The target was a DUF4352 domain-containing protein from Mycobacteriaceae, possibly just one domain of it, and the binder was a 63-residue miniprotein.

Target sequence: MNRSPTRFGPPLPAGTVLTVLDVDRSGTPDQGYCTAVITDGTTRWTAEGVGGYTPIPPEGVTSLCNLPGPVQFTFLLPDDVVPTALDVTNNGQITVRMVL

Starting binder: MSFFDFDSAPFFLRIEHYSGSAYLEFDLLFAKAPDGERRFYAPEAARRRFRRELRRFRRRLRQ

Co-folded model of the target and the binder:
Amino acid sequence: MNRSPTRFGPPLPAGTVLTVLDVDRSGTPDQGYCTAVITDGTTRWTAEGVGGYTPIPPEGVTSLCNLPGPVQFTFLLPDDVVPTALDVTNNGQITVRMVL
Amino acid sequence: MSFFDFDSAPFFLRIEHYSGSAYLEFDLLFAKAPDGERRFYAPEAARRRFRRELRRFRRRLRQ
């Protein structure tokens, strides 16, 4: 499924890529606001907020952790980053780590 | 490959990379680690394929 909001919004900063992830948490209780952090083992990047570079989610995907269905997280990363893990956090605490 | 029922361990990760008009889509399916850990792992072969495709994508960006 293609997402193309950046094709109609501001150009990405030089040397960056937009990384968009859908995380399906439909069987896991979620009581609050969540975000995600991606890491390459050395540096951590927090997901972008709604707006700006964040694409409009496709049908069936949400930007909010308190709604059902997969949650979209968007990261603006240097183009030489190799992700090694994704941490989903809730109220500042890691609730799950996905090892890449 | 040993696989934990994804619906009961509810994590599916789709990774998409955008840079200008360039695009990479790659789906990973995770299995839950043993009890006591909140970690999910894709099979090693899938992770190797992901890294290989990511390297190919980066080469395209530099062209």

The site was built around two target strands, roughly T16 to D24 and I94 to V99, and their neighboring loops. The binder's first strand paired with the former and its third with the latter, while its helix lay against target D79 to P83 and L100. All structures and effects here came from computational prediction, and none was confirmed by experiment.

## Step 1: R14Y and Y23G

Binder R14 touched target M1 and made a backbone hydrogen bond to D22, while binder Y23 hydrogen-bonded to target M1 and N2. The double variant was predicted to bind about as well as the start, which remained the baseline. The pose shifted, pairing the backbone of Y14 with target V20, and G23 had no lasting contact. The bonds to the target's N-terminus may have been dispensable, though the shift clouded the comparison.

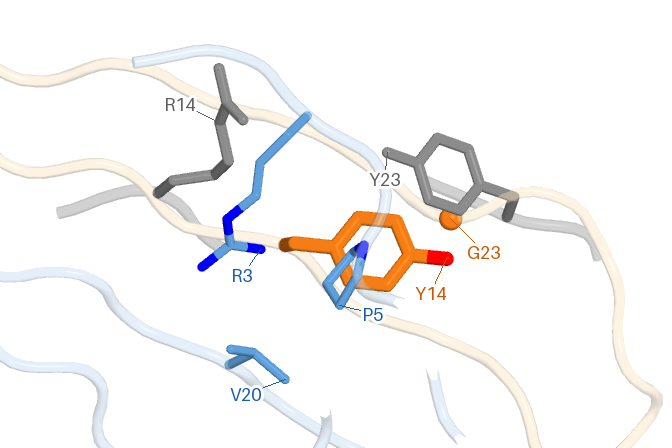
R14Y and Y23G near target R3, P5 and V20, with the old binder laid onto the new pose, old side chains gray, new ones orange and target residues blue. The close-ups each come from a single predicted structure, whose polar contacts are dashed; only those that persist from model to model count as bonds in the text.

## Step 2: A42W

Binder A42, in a loop, only grazed target V99. Its tryptophan variant came out as the weaker predicted binder and was dropped. It could not be placed reliably on the target, so the contacts offered no explanation, though the large indole may have lacked room.

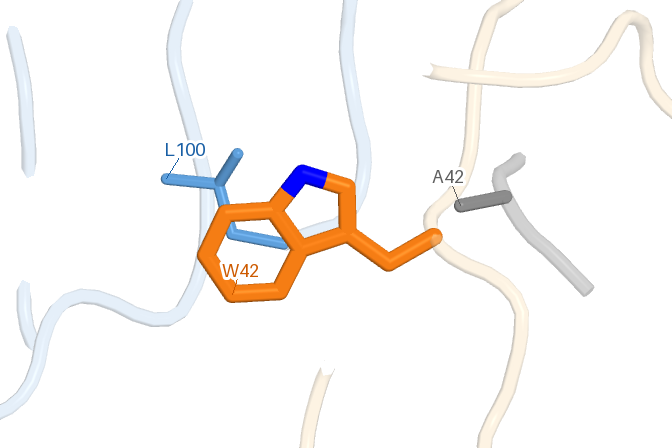
A42W beside target L100.

## Step 3: G20D

Binder G20 sat in the loop after the first strand, with no consistent partner on the target. With G20D in the sequence, predicted affinity rose, and this became the baseline. The aspartate just brushed target P11 and L12. Elsewhere, binder F6 met target R25 and binder F57 met target V17, while the binder loosened its hold on target M1 and N2. Replacing a flexible glycine may have settled the loop.

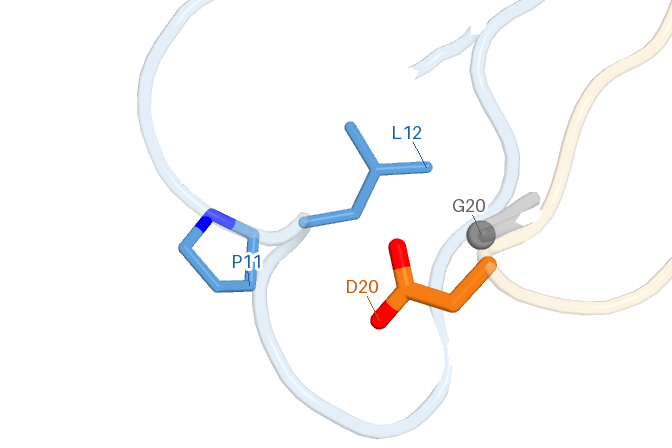
G20D with target P11 and L12.

## Step 4: R39N and R62F

Binder R39, on the third strand, rested against target R97, and binder R62, in the helix, formed a salt bridge with target D79. The variant was expected to bind about as well as the baseline and was not kept. N39 only skimmed target R97 and V99, and F62 hardly reached D79. Neither arginine seemed essential, unless the two effects cancelled.

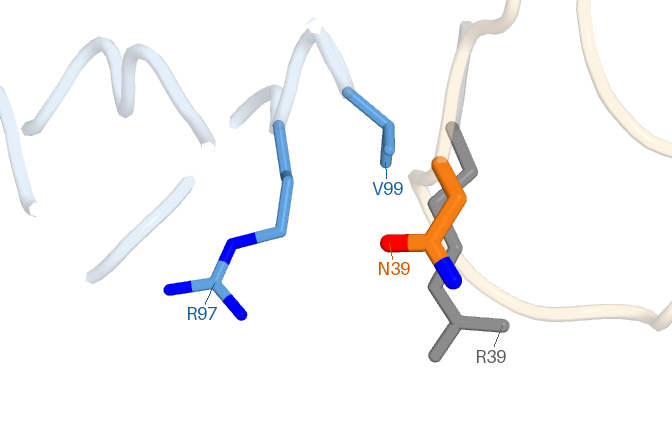
R39N facing target R97 and V99.

## Step 5: F11L and E16Q

Both mutations fell on the binder's first strand. F11 lay against target D24, R25 and M98, and E16 had a salt bridge to target R3 and a backbone bond to V20. The variant was by far the stronger predicted binder and became the baseline.

L11 nestled against target R25, V96 and M98, and Q16 kept the backbone bond but lost the salt bridge. Binder L13 now reached target L86, and binder D20 touched target P11 and hydrogen-bonded to the L12 backbone. Leucine may have fitted the hydrophobic patch better than a flat ring, but neither mutation was tested alone.

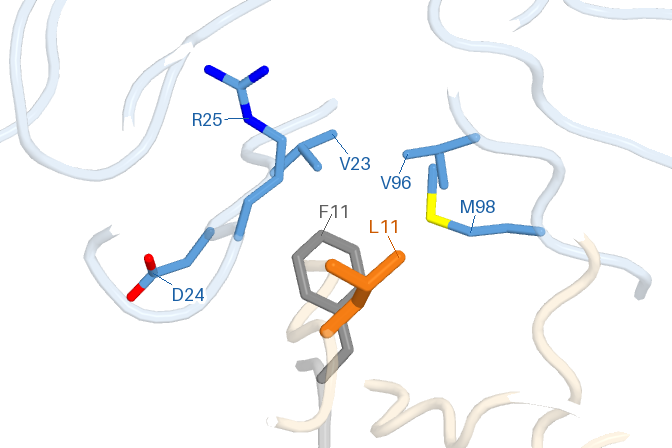
F11L among target V23, D24, R25, V96 and M98.

## Step 6: L13P

Binder L13 pointed from the first strand into target L21, L86 and M98. With proline there, predicted affinity fell sharply, and the baseline stood. No dependable binding mode emerged. Proline lacks an amide hydrogen and distorts strands, so it probably disturbed the pairing as well as removing a hydrophobic anchor.

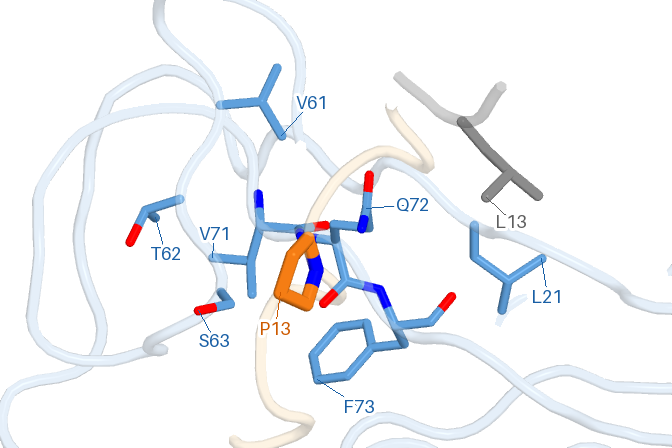
L13P, with the variant laid onto the earlier design's pose, shown with target L21, V61 to S63 and V71 to F73.

## Step 7: F30K

Binder F30, on the second strand, covered target M98 and L100. The F30K variant was predicted to bind far worse and was discarded. The lysine found no stable contact, and binder L13 and R38 came away from target L86 and T95, respectively. A charged side chain was presumably a poor substitute for a ring on this nonpolar surface.

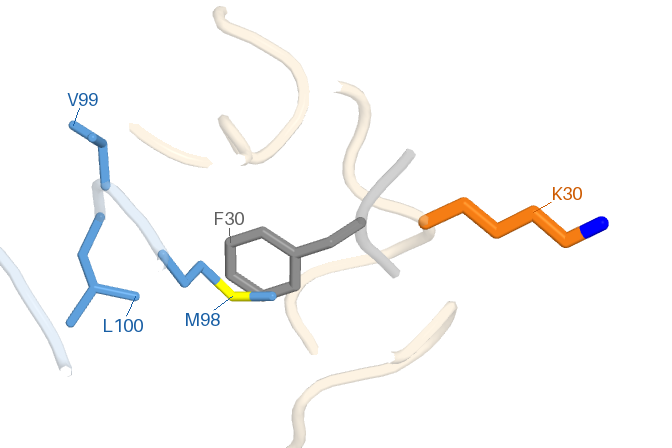
F30K near target M98, V99 and L100.

## Step 8: R14E

In the baseline, binder R14 engaged the target through its backbone bond to D22. Its glutamate variant was much the weaker binder in the prediction and was set aside. The bond survived, but E14 sat close to the equally negative D22, and binder L11, F12 and L13 lost contact with target V96, D24 and L86, respectively. Charge repulsion plausibly unsettled this stretch of the strand.

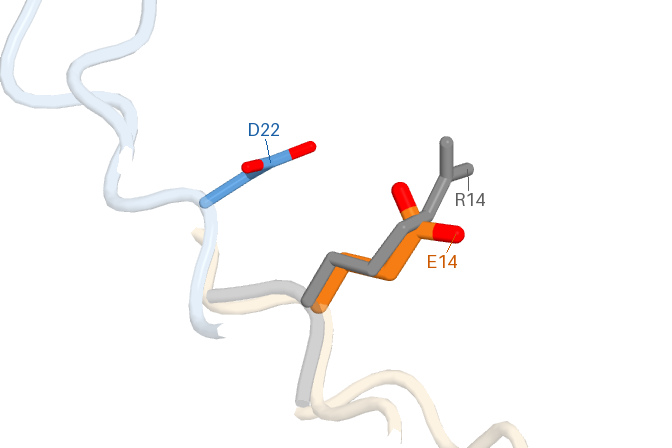
R14E next to target D22.

## Step 9: R14A and I15V

These mutations shortened binder R14, still paired with target D22, and binder I15, which leaned on target L21. With both in place, computed affinity was far lower, so neither was carried forward. A14 kept the backbone bond and V15 still touched L21, yet binder residues 11 to 13 lost the contacts they had lost with R14E.

Alanine carries no charge, so repulsion could not explain this case. Since tyrosine had been tolerated in step 1, albeit in a shifted pose, position 14 may have needed a large, nonacidic side chain. The smaller valine could also have been responsible.

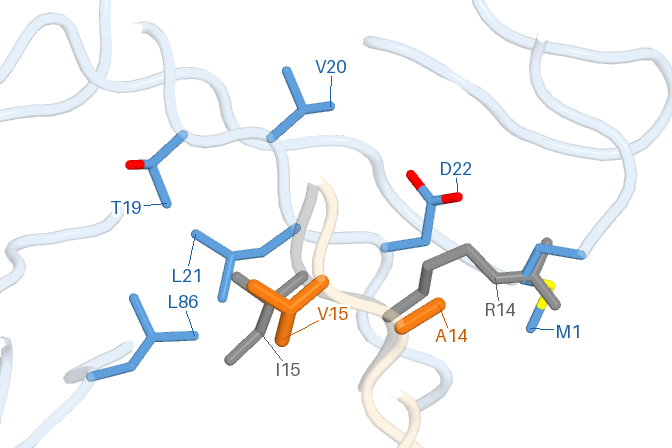
R14A and I15V with target M1, T19 to D22 and L86.

## Step 10: R47D

Binder R47 extended from the helix to lie against target L100. The R47D variant was modelled as binding far worse and was not retained. Aspartate scarcely reached L100, and binder residues 11 to 13 again lost contacts, despite a new backbone bond from binder A42 to target V99. L100 ends the modelled chain, so a short acid probably suited its terminal carboxylate poorly.

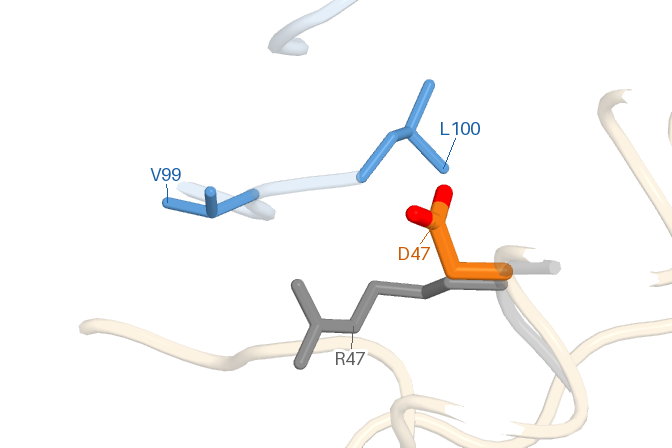
R47D near target V99 and L100.

## Step 11: L11A and Y18F

Binder L11 sat against target R25, V96 and M98. Binder Y18 touched target R7, L18 and V20 and paired with the L18 backbone. This variant was a far weaker predicted binder, leaving the baseline unchanged.

A11 made only glancing contact with target D24 and M98. F18 kept the pairing but touched target P5 in place of R7, and binder D20 lost a salt bridge to R7. Emptying the hydrophobic patch seemed a likely cost, although the missing hydroxyl could have contributed.

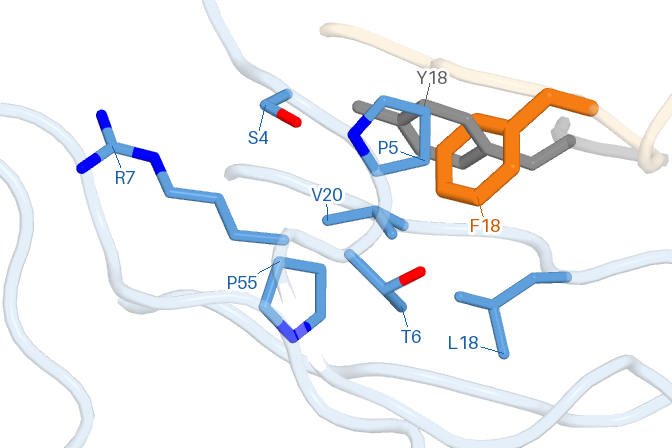
Y18F with target S4 to R7, L18, V20 and P55.

## Step 12: Y18R

Here binder Y18, lying against target R7, L18 and V20, changed alone. With arginine in its place, predicted affinity was higher, and the variant became the baseline. R18 kept the backbone pairing, lay along target G9, L12 and L18, and hydrogen-bonded to the P10 backbone. Binder H17 and L61 also met target V17, though binder D20 lost its salt bridge to target R7. The long side chain probably offered the loop's carbonyls a donor that neither aromatic residue could.

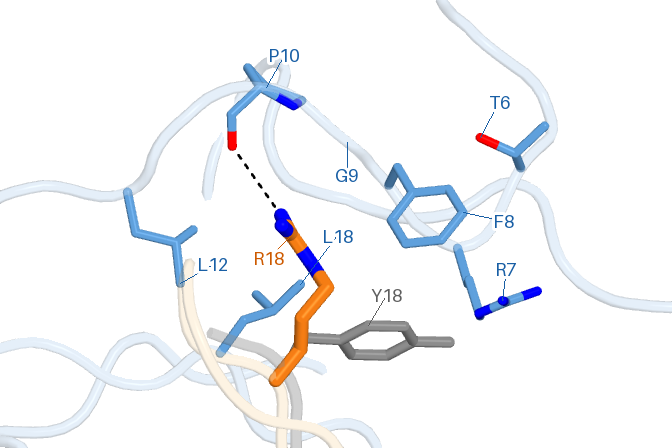
Y18R with target T6 to P10, L12 and L18.

## Step 13: D5N and R38H

Binder D5 had no persistent target contact. Binder R38, just before the third strand, touched target T95 and made a backbone bond to R97. The double variant was predicted to bind better and took over as the baseline. N5 stayed clear of the target, while H38 kept the arginine's contacts and added a hydrogen bond to the T95 backbone. That bond was a plausible source of the gain, but an indirect effect of D5N could not be excluded.

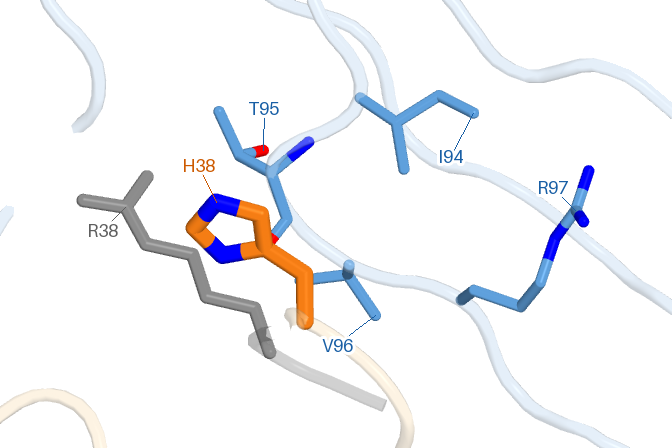
R38H alongside target I94 to R97.

## Step 14: F40Y

Binder F40 lay on target V96 and M98, its backbone paired with R97 and V99. The tyrosine variant was neither stronger nor weaker in the prediction, and phenylalanine stayed. Y40 made the same contacts, suggesting that the hydroxyl was accommodated but added nothing.

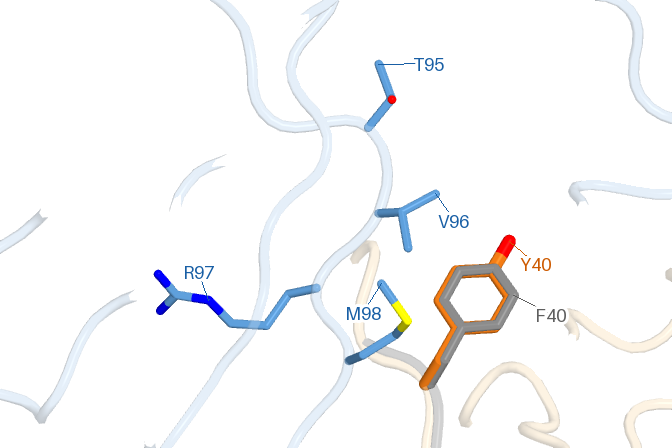
F40Y against target T95 to M98.

## Step 15: H38L

Binder H38 touched target T95 and hydrogen-bonded to the backbones of T95 and R97. With leucine substituted, expected affinity dropped steeply, and histidine was retained. L38 still touched T95 and paired with R97, but the bond to T95 vanished, and binder L11 lost target V23 and V96. Since arginine had also lacked that bond, the result supported a role for histidine's polar ring.

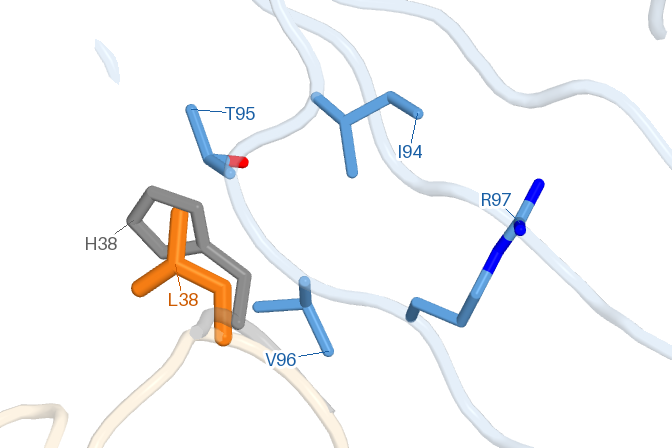
H38L alongside target I94 to R97.

## Step 16: F30L

In this baseline, binder F30 rested on target M98. The F30L variant was predicted to bind worse and was left behind. Leucine still touched M98, but binder Q16 and R18 lost contacts with target T6, and binder H17 with target V17. The contacts did not explain those distant changes, though the lysine and leucine results together suggested a preference for a large nonpolar ring.

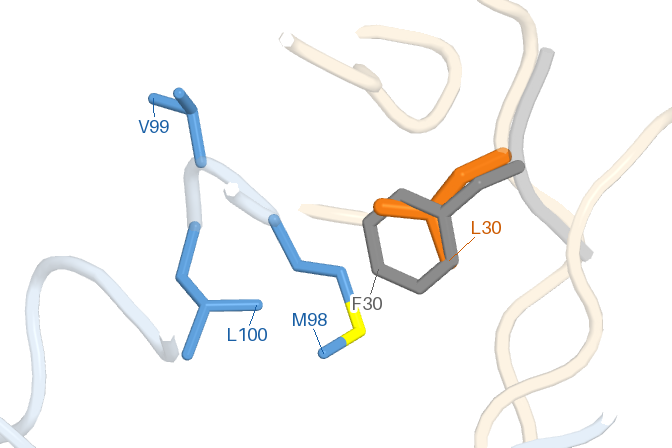
F30L near target M98, V99 and L100.

## What this target wants

The best design was the one from step 13. It carried D5N, F11L, E16Q, Y18R, G20D and R38H, had a confidently modelled interface, and was predicted to bind far better than the start.

Final binder: MSFFNFDSAPLFLRIQHRSDSAYLEFDLLFAKAPDGEHRFYAPEAARRRFRRELRRFRRRLRQ

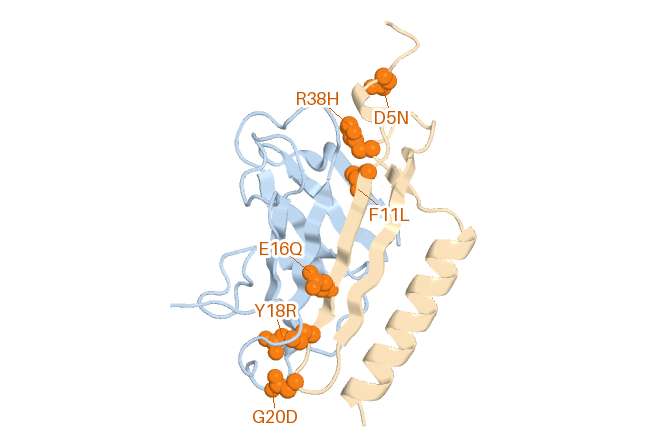
The whole final complex, with the target pale blue, the binder pale orange and side chains that differ from the start as orange spheres.

The predictions favored backbone pairing along both target strands, with hydrophobic side chains covering target L21, L86, V96 and M98. On the binder, that meant leucines at 11 and 13, phenylalanine at 30, and phenylalanine or tyrosine at 40. Around this core, they favored binder residues able to hydrogen-bond to exposed target backbone: R18 and D20 at the loop from T6 to L12, H38 at T95, and R47 at L100. Binder positions 39 and 62 appeared more forgiving.

They disfavored proline at binder position 13, lysine or leucine at 30, leucine at 38, tryptophan at 42, and acids at 14 or 47. Trimming binder side chains at 11, 14 and 15 also looked costly, although those mutations were tried only in pairs.